Interviewer: What is the target, and where does the binder sit?

Designer: It is L-rhamnose mutarotase from Rhodobacterales. The site is a largely hydrophobic patch of strands and neighbouring loops, with charged residues along one edge. Every structure and binding outcome here is a prediction from a modelled interface, not a measurement.

Interviewer: The target sequence is: MTRHLMATRILPSHVQEYLAMHRAPDPAVGPALLAHGHADYRLHLLGGYAIASFDYLGSDLDADRARLRALPELADWMACTKACQAPLSEAPNAPVWSPLQQIYPLQGER

The starting minibinder, 69 residues long, is: HPLSLEEQIEQTFLMLLALQEAMRRAAAREAAGEGDEAIARWTRQAQRFHQELADLLIEKLDEYDRENQ

Structure prediction before any mutation:
């Protein structure tokens, strides 16, 4: 079991909306996270960044995250939270959420 | 005047972001065939430091949650 960190930037104009959404989240969010291997999920808002941490219990994090984003029962929740978020980097095609551990693993140096 | 826990978390997070960007740039240089042994050595040290910062951030977030529960 490995603790993961991911982060995104919260658009300044959407900070209050983002906080309000997480005070009364869709009740399906917690169970869906756990069903897709995101155990002990914690979210911190710090200086305009949202930092997610969790113990990942699955075998393919990217696949689990793709399935989460595609759940029909969470479509509105996902769309609303995504509207508040922006990538950490201005690089083209930067992901909205960036892993903060082992982002660029170096081959042969384990 | 010592940093508060929240300030320590923010400082650690910002250091982590800066290091990630430097590592991304180094990886792009190696993919473009511009790498050498000095870059590879720096990258190995950077990867270790990055993991230390990430572990530290996890520990500080846990401490924050214990203090604010």
């Amino acid at each position: 079991m490995t603790r993961h960190l991911m982060a995104t930037r919260i658009l300044p104009s959407h900070v209050q909306e983002y906080l309000a959404m997480h005070r009364a989240p869709d009740p399906a969010v917690g169970p869906a996270l756990l069903a897709h291997g995101h155990a002990d999920y914690r979210l911190h808002l710090l200086g305009g960044y949202a930092i997610a941490s969790f113990d990942y219990l699955g075998s393919d994090l990217d696949a689990d995250r793709a399935r989460l984003r595609a759940l029909p029962e969470l479509a509105d929740w996902m769309a609303c939270t995504k509207a508040c978020q922006a990538p950490l980097s201005e690089a083209p095609n930067a992901p909205v959420w960036s892993p903060l551990q082992q982002i660029y693993p170096l081959q042969g140096e384990r | 005047h010592p940093l508060s826990l929240e300030e320590q978390i923010e400082q650690t997070f910002l250091m982590l972001l800066a290091l990630q960007e430097a590592m991304r740039r180094a990886a792009a240089r190696e993919a473009a065939g511009e790498g050498d042994e000095a870059i590879a050595r720096w990258t190995r040290q950077a990867q270790r430091f990055h993991q230390e910062l990430a572990d530290l951030l996890i520990e500080k977030l846990d401490e924050y949650d214990r203090e604010n529960q």

How do they meet?

Designer: Through two binder helices. On the first, Phe13 lies against target Ala7, Tyr49, Ile51 and Leu100. On the second, His50 meets the target loop around Gln101, Leu57 and Ile58 cover target Leu5, and Asp62 and Asp65 form salt bridges with target Arg42.

Interviewer: Is the Ala27Asp/Ile58Met candidate expected to keep, gain or lose binding?

Designer: It is likely to gain, and becomes the parent sequence. Position 27 stays clear of the target, while Met58 covers target Arg3 and Leu5 as isoleucine does. Binder Leu17 also reaches target Leu88, though Gln20 loses target Leu100. Flexible methionine may settle better against the strand, but neither mutation is tested alone.

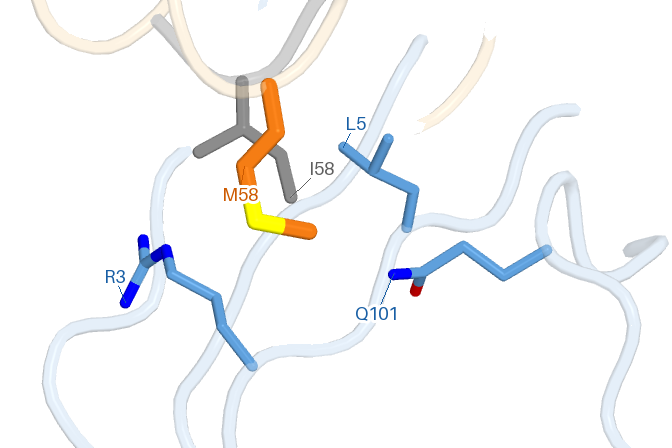
Ile58Met near target Arg3, Leu5 and Gln101, with the old side chain gray, the new one orange and target residues blue. Only one of the repeated predictions is pictured each time, with dashes for its possible hydrogen bonds; the text goes by what most predictions agree on, which may be fewer bonds.

Interviewer: Does Leu14Ile/Gln20Asn improve complementarity?

Designer: No, predicted binding worsens sharply. Either residue at 14 only grazes target Tyr49. Gln20 brushes target Pro99 and Leu100, whereas the shorter asparagine reaches only Pro99. Binder Ile9 gains target Leu46 as Phe13 loses it. These small shifts hardly explain so large a drop.

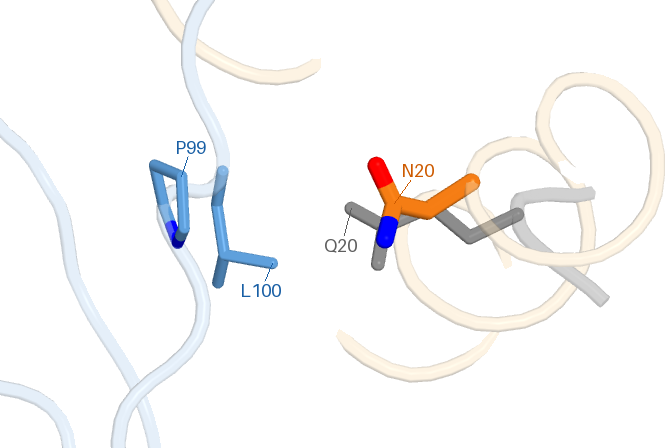
Gln20Asn beside target Pro99 and Leu100.

Interviewer: Is Asp55Ser predicted to improve on the parent sequence?

Designer: No, it is a step backward. Asp55, on the second helix, has a faint contact with target Gln101 that serine lacks, and binder Asp65 loses some packing against target Arg42. Serine's weaker preference for helices might also contribute.

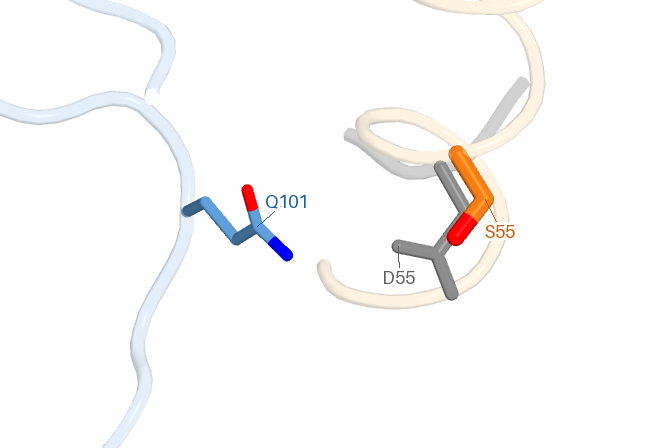
Asp55Ser near target Gln101.

Interviewer: What is expected of Leu17Ile/His50Gln?

Designer: A likely gain in binding, so both mutations carry forward. Ile17 keeps target Tyr49 but gives up Leu88. Where His50 in the parent sequence simply rests against target Gln101, Gln50 also contacts Leu100 and hydrogen-bonds to the backbone of Leu100 and Gln102. Binder Gln20 adds a bond to the target's Pro99 backbone. Amides suit exposed loop backbone, which may account for the pair's gain.

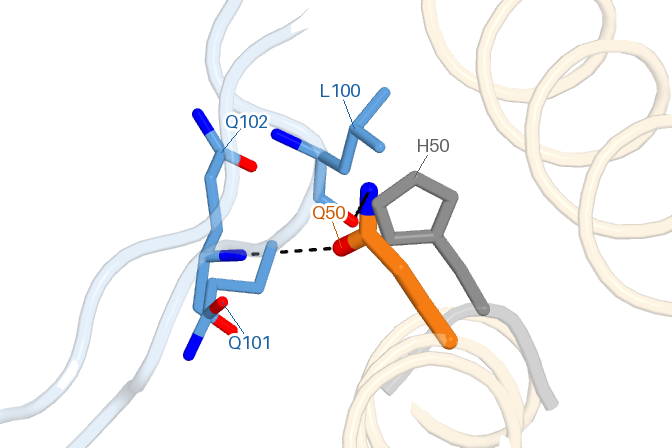
His50Gln beside target Leu100, Gln101 and Gln102.

Interviewer: Does Leu61His/Asp65Glu make a better fit?

Designer: No, predicted binding is much worse, and the model cannot place the binder reliably. In the parent sequence, Leu61 leans on target His44, while Asp65 hydrogen-bonds to that histidine and pairs with target Arg42. A more polar residue at 61 or a longer acid at 65 could upset this arrangement.

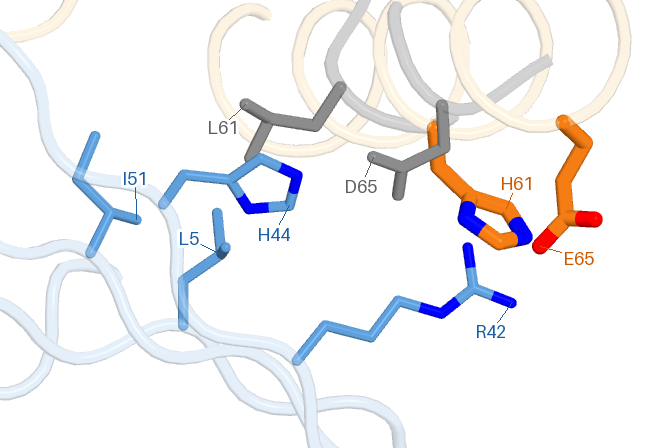
Leu61His/Asp65Glu laid onto the earlier design's pose, with target Leu5, Arg42, His44 and Ile51.

Interviewer: Would Gln50Glu/Met58Trp be an improvement?

Designer: No, it is a large predicted setback, with no dependable placement. Glutamate cannot donate hydrogen bonds to the target's loop backbone as Gln50 can, and it brings a charge. Tryptophan may be too bulky for Met58's place over target Arg3 and Leu5. Either could be responsible.

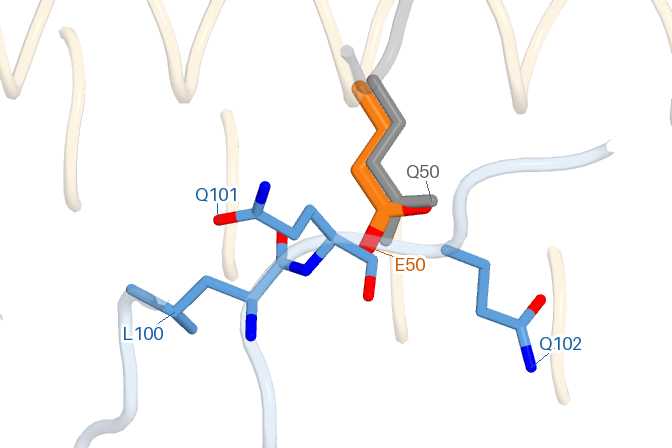
Gln50Glu laid onto the earlier design's pose, with target Leu100, Gln101 and Gln102.

Interviewer: Should Gln51Leu/Asp65Gln keep, gain or lose binding?

Designer: It is likely to lose a great deal, and its position on the target is uncertain. Gln51 only skims target Gln101 and Gln102, whereas neutralizing Asp65 removes the charge that pairs with target Arg42. I suspect position 65, although both candidates that alter it carry another mutation.

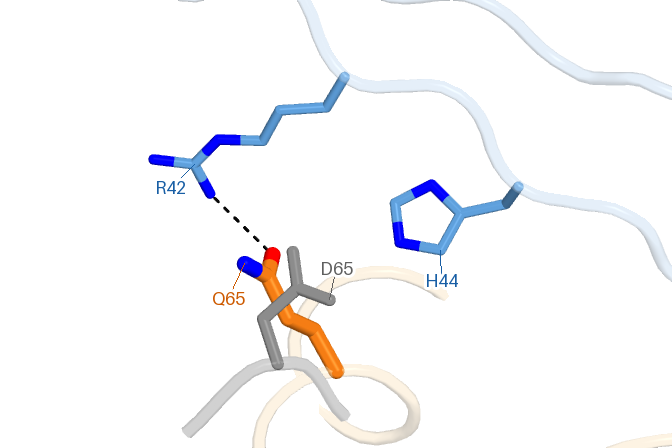
Asp65Gln near target Arg42 and His44.

Interviewer: Does Glu10Arg/Asp27Ala/Gln50Leu improve the interface?

Designer: Yes, predicted binding improves, making this the parent sequence. Arg10 gives up glutamate's contact with target Leu46, and the restored Ala27 just reaches target Ile103. Leu50 sacrifices the backbone hydrogen bonds but nestles against target Gln101 and Gln102, while binder Gln20 regains target Leu100. Those bonds at 50 appear dispensable, though no single mutation can take the credit.

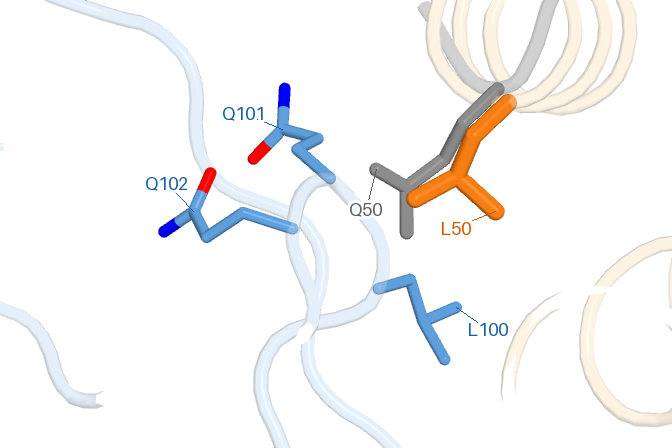
Gln50Leu beside target Leu100, Gln101 and Gln102.

Interviewer: Is Phe13Val/Leu57Ala predicted to beat the parent sequence?

Designer: No, it falls far behind and has no trustworthy docking. Phe13 fills the space among target Ala7, Tyr49, Ile51 and Leu100, and Leu57 covers target Leu5. Shrinking both probably leaves the hydrophobic centre underfilled.

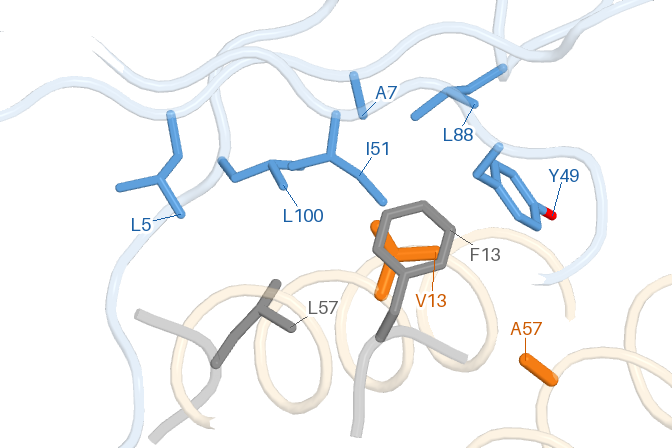
Phe13Val/Leu57Ala with target Leu5, Ala7, Tyr49, Ile51, Leu88 and Leu100.

Interviewer: What happens to binding with Asp62Glu?

Designer: It is likely to stay about the same, and the parent sequence stands. Asp62 forms a salt bridge with target Arg42, while glutamate finds no lasting partner. That bridge seems to add little, perhaps because binder Asp65 engages the same arginine.

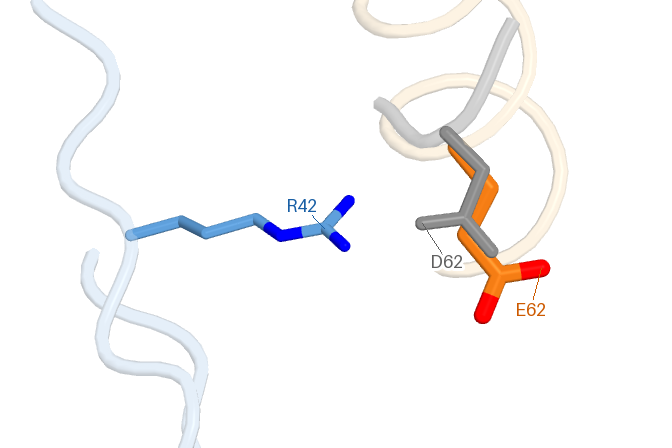
Asp62Glu near target Arg42.

Interviewer: Does Leu14Tyr/Met58Phe/Leu61Pro improve complementarity?

Designer: No, predicted binding drops steeply, and no clear binding mode emerges. The original residues touch target Tyr49, the Arg3 and Leu5 pair, and His44, respectively. The new rings may crowd those surfaces, and proline is liable to disrupt the second helix.

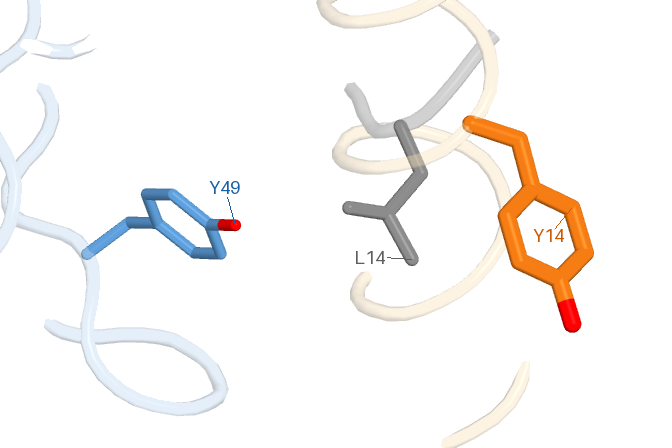
Leu14Tyr laid onto the earlier design's pose, with target Tyr49.

Interviewer: Is Glu6Gln/Leu14Phe/Arg24Tyr a step forward?

Designer: No, it is predicted to be far worse, with an unresolved placement. In the parent sequence, Glu6 grazes target Leu46, Leu14 meets target Tyr49 and Arg24 meets target Ser89. An aromatic at 14 again accompanies a loss, suggesting limited room, but the other mutations cloud that reading.

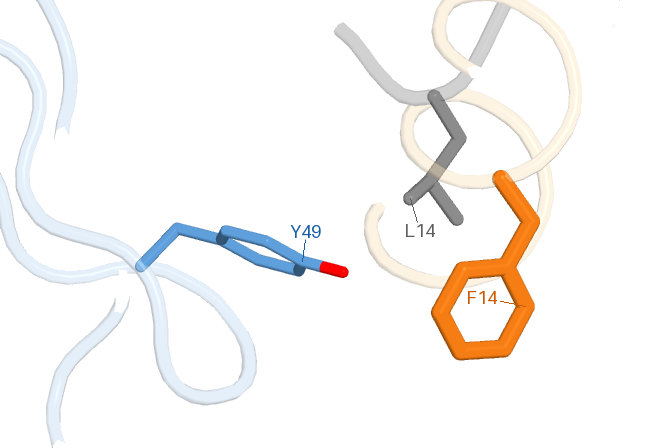
Leu14Phe laid onto the earlier design's pose, with target Tyr49.

Interviewer: Is Leu16Tyr expected to keep, gain or lose binding?

Designer: It is likely to lose heavily, leaving no convincing complex. Leu16 sits against target Leu100, a natural hydrophobic pairing. This mutation stands alone, so the loss belongs to tyrosine, presumably because its ring and hydroxyl fit poorly beside the loop.

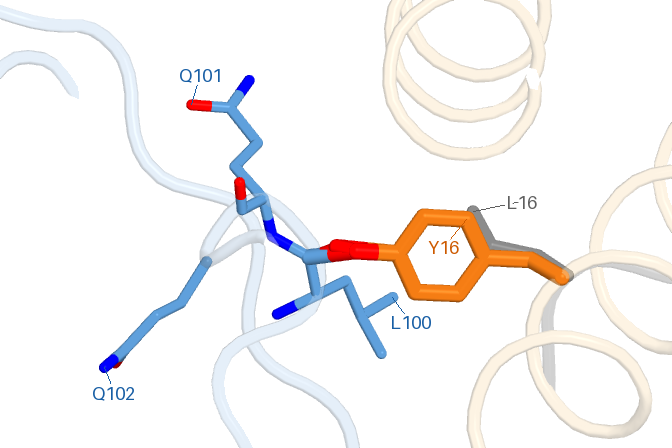
Leu16Tyr near target Leu100, Gln101 and Gln102.

Interviewer: Does Phe13Trp/Leu16Met/Arg24Tyr fit the target better?

Designer: No, predicted binding is far weaker and the docking unreliable. Tryptophan may overfill Phe13's hollow between target Tyr49, Ile51 and Leu100. However, the contacts of Leu16 with target Leu100 and of Arg24 with target Ser89 are also at stake, so the cause stays open.

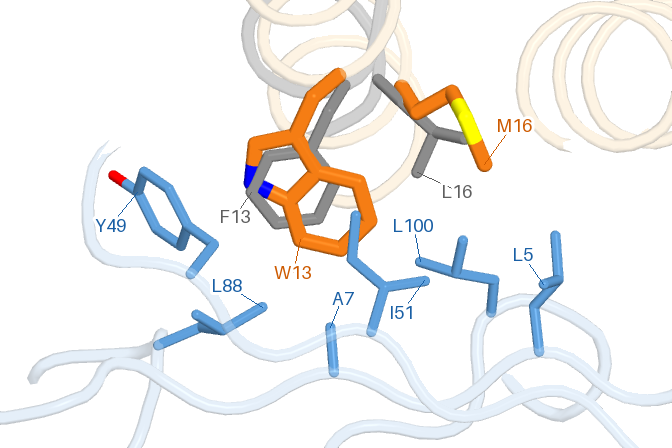
Phe13Trp/Leu16Met with target Leu5, Ala7, Tyr49, Ile51, Leu88 and Leu100.

Interviewer: Would Gln20Leu/Met23Leu/Leu50Ser improve on the parent sequence?

Designer: No, it is a major predicted step backward, without a credible placement. Gln20 hydrogen-bonds to the backbone of target Pro99, Leu100 and Gln102, which a leucine side chain cannot do. Met23 touches target Ile103, and serine offers less surface than Leu50 to target Gln101 and Gln102. Together they probably loosen the hold on this loop.

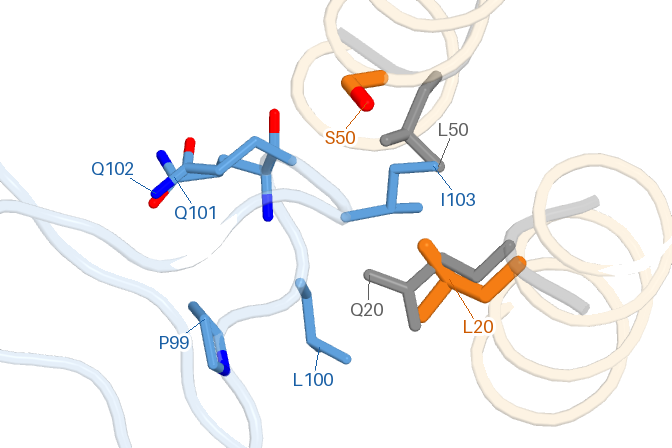
Gln20Leu/Leu50Ser laid onto the earlier design's pose, with target Pro99, Leu100, Gln101, Gln102 and Ile103.

Interviewer: What is the expectation for Phe13Met?

Designer: It is likely to gain binding, and it is kept. Methionine retains target Tyr49, Ile51 and Leu100, trading Ala7 for Leu88. Binder Ile17 also reaches target Leu88, and Glu6 contacts target Leu46 and hydrogen-bonds to the Gly47 backbone, although Gln20 slips off target Leu100. A long, flexible hydrophobic chain may let the first helix seat better than a rigid ring does.

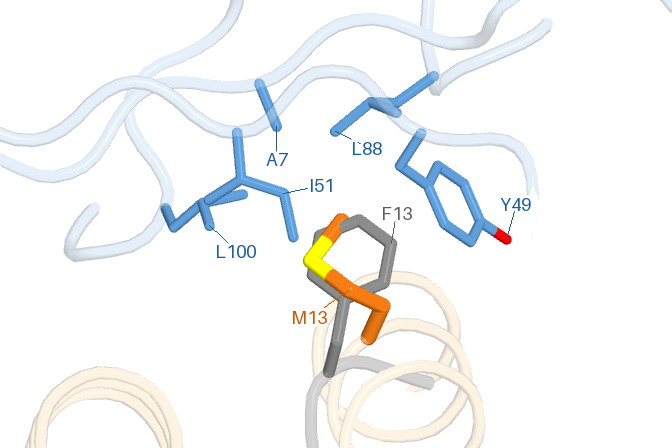
Phe13Met among target Ala7, Tyr49, Ile51, Leu88 and Leu100.

Interviewer: Which design is best overall?

Designer: That last candidate, which carries Glu10Arg/Phe13Met/Leu17Ile/His50Leu/Ile58Met relative to the start. It is predicted to bind far better than the starting design, with a confidently modelled interface.

Its sequence is: HPLSLEEQIRQTMLMLIALQEAMRRAAAREAAGEGDEAIARWTRQAQRFLQELADLLMEKLDEYDRENQ

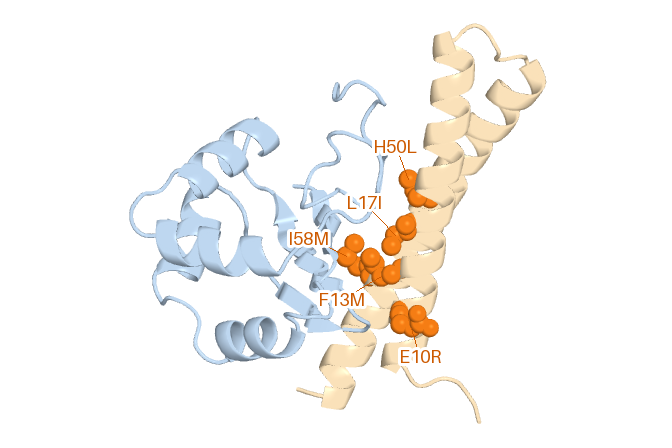
The final complex, with the target pale blue, the binder pale orange and side chains that differ from the start as orange spheres.

Interviewer: What does this target want from a binder?

Designer: The predictions favor a hydrophobic centre of moderately sized side chains. Methionine at binder position 13 fits among target Tyr49, Ile51, Leu88 and Leu100, flanked by Leu16 and Ile17. Binder Leu57, Met58 and Leu61 cover the strands around target Leu5 and His44.

Along the target loop from Pro99 to Ile103, they favor glutamine at binder position 20 for backbone hydrogen bonds and leucine at 50 for packing. At the edge, they favor Asp65 facing target Arg42 and His44, while position 62 tolerates either acid.

They disfavor tyrosine at 16 and serine at 55. With less certainty, because these mutations come in combinations, they also argue against aromatics at 14 or 58, tryptophan at 13, shrinking 13 and 57, proline in the second helix, and replacing Gln20 or Asp65.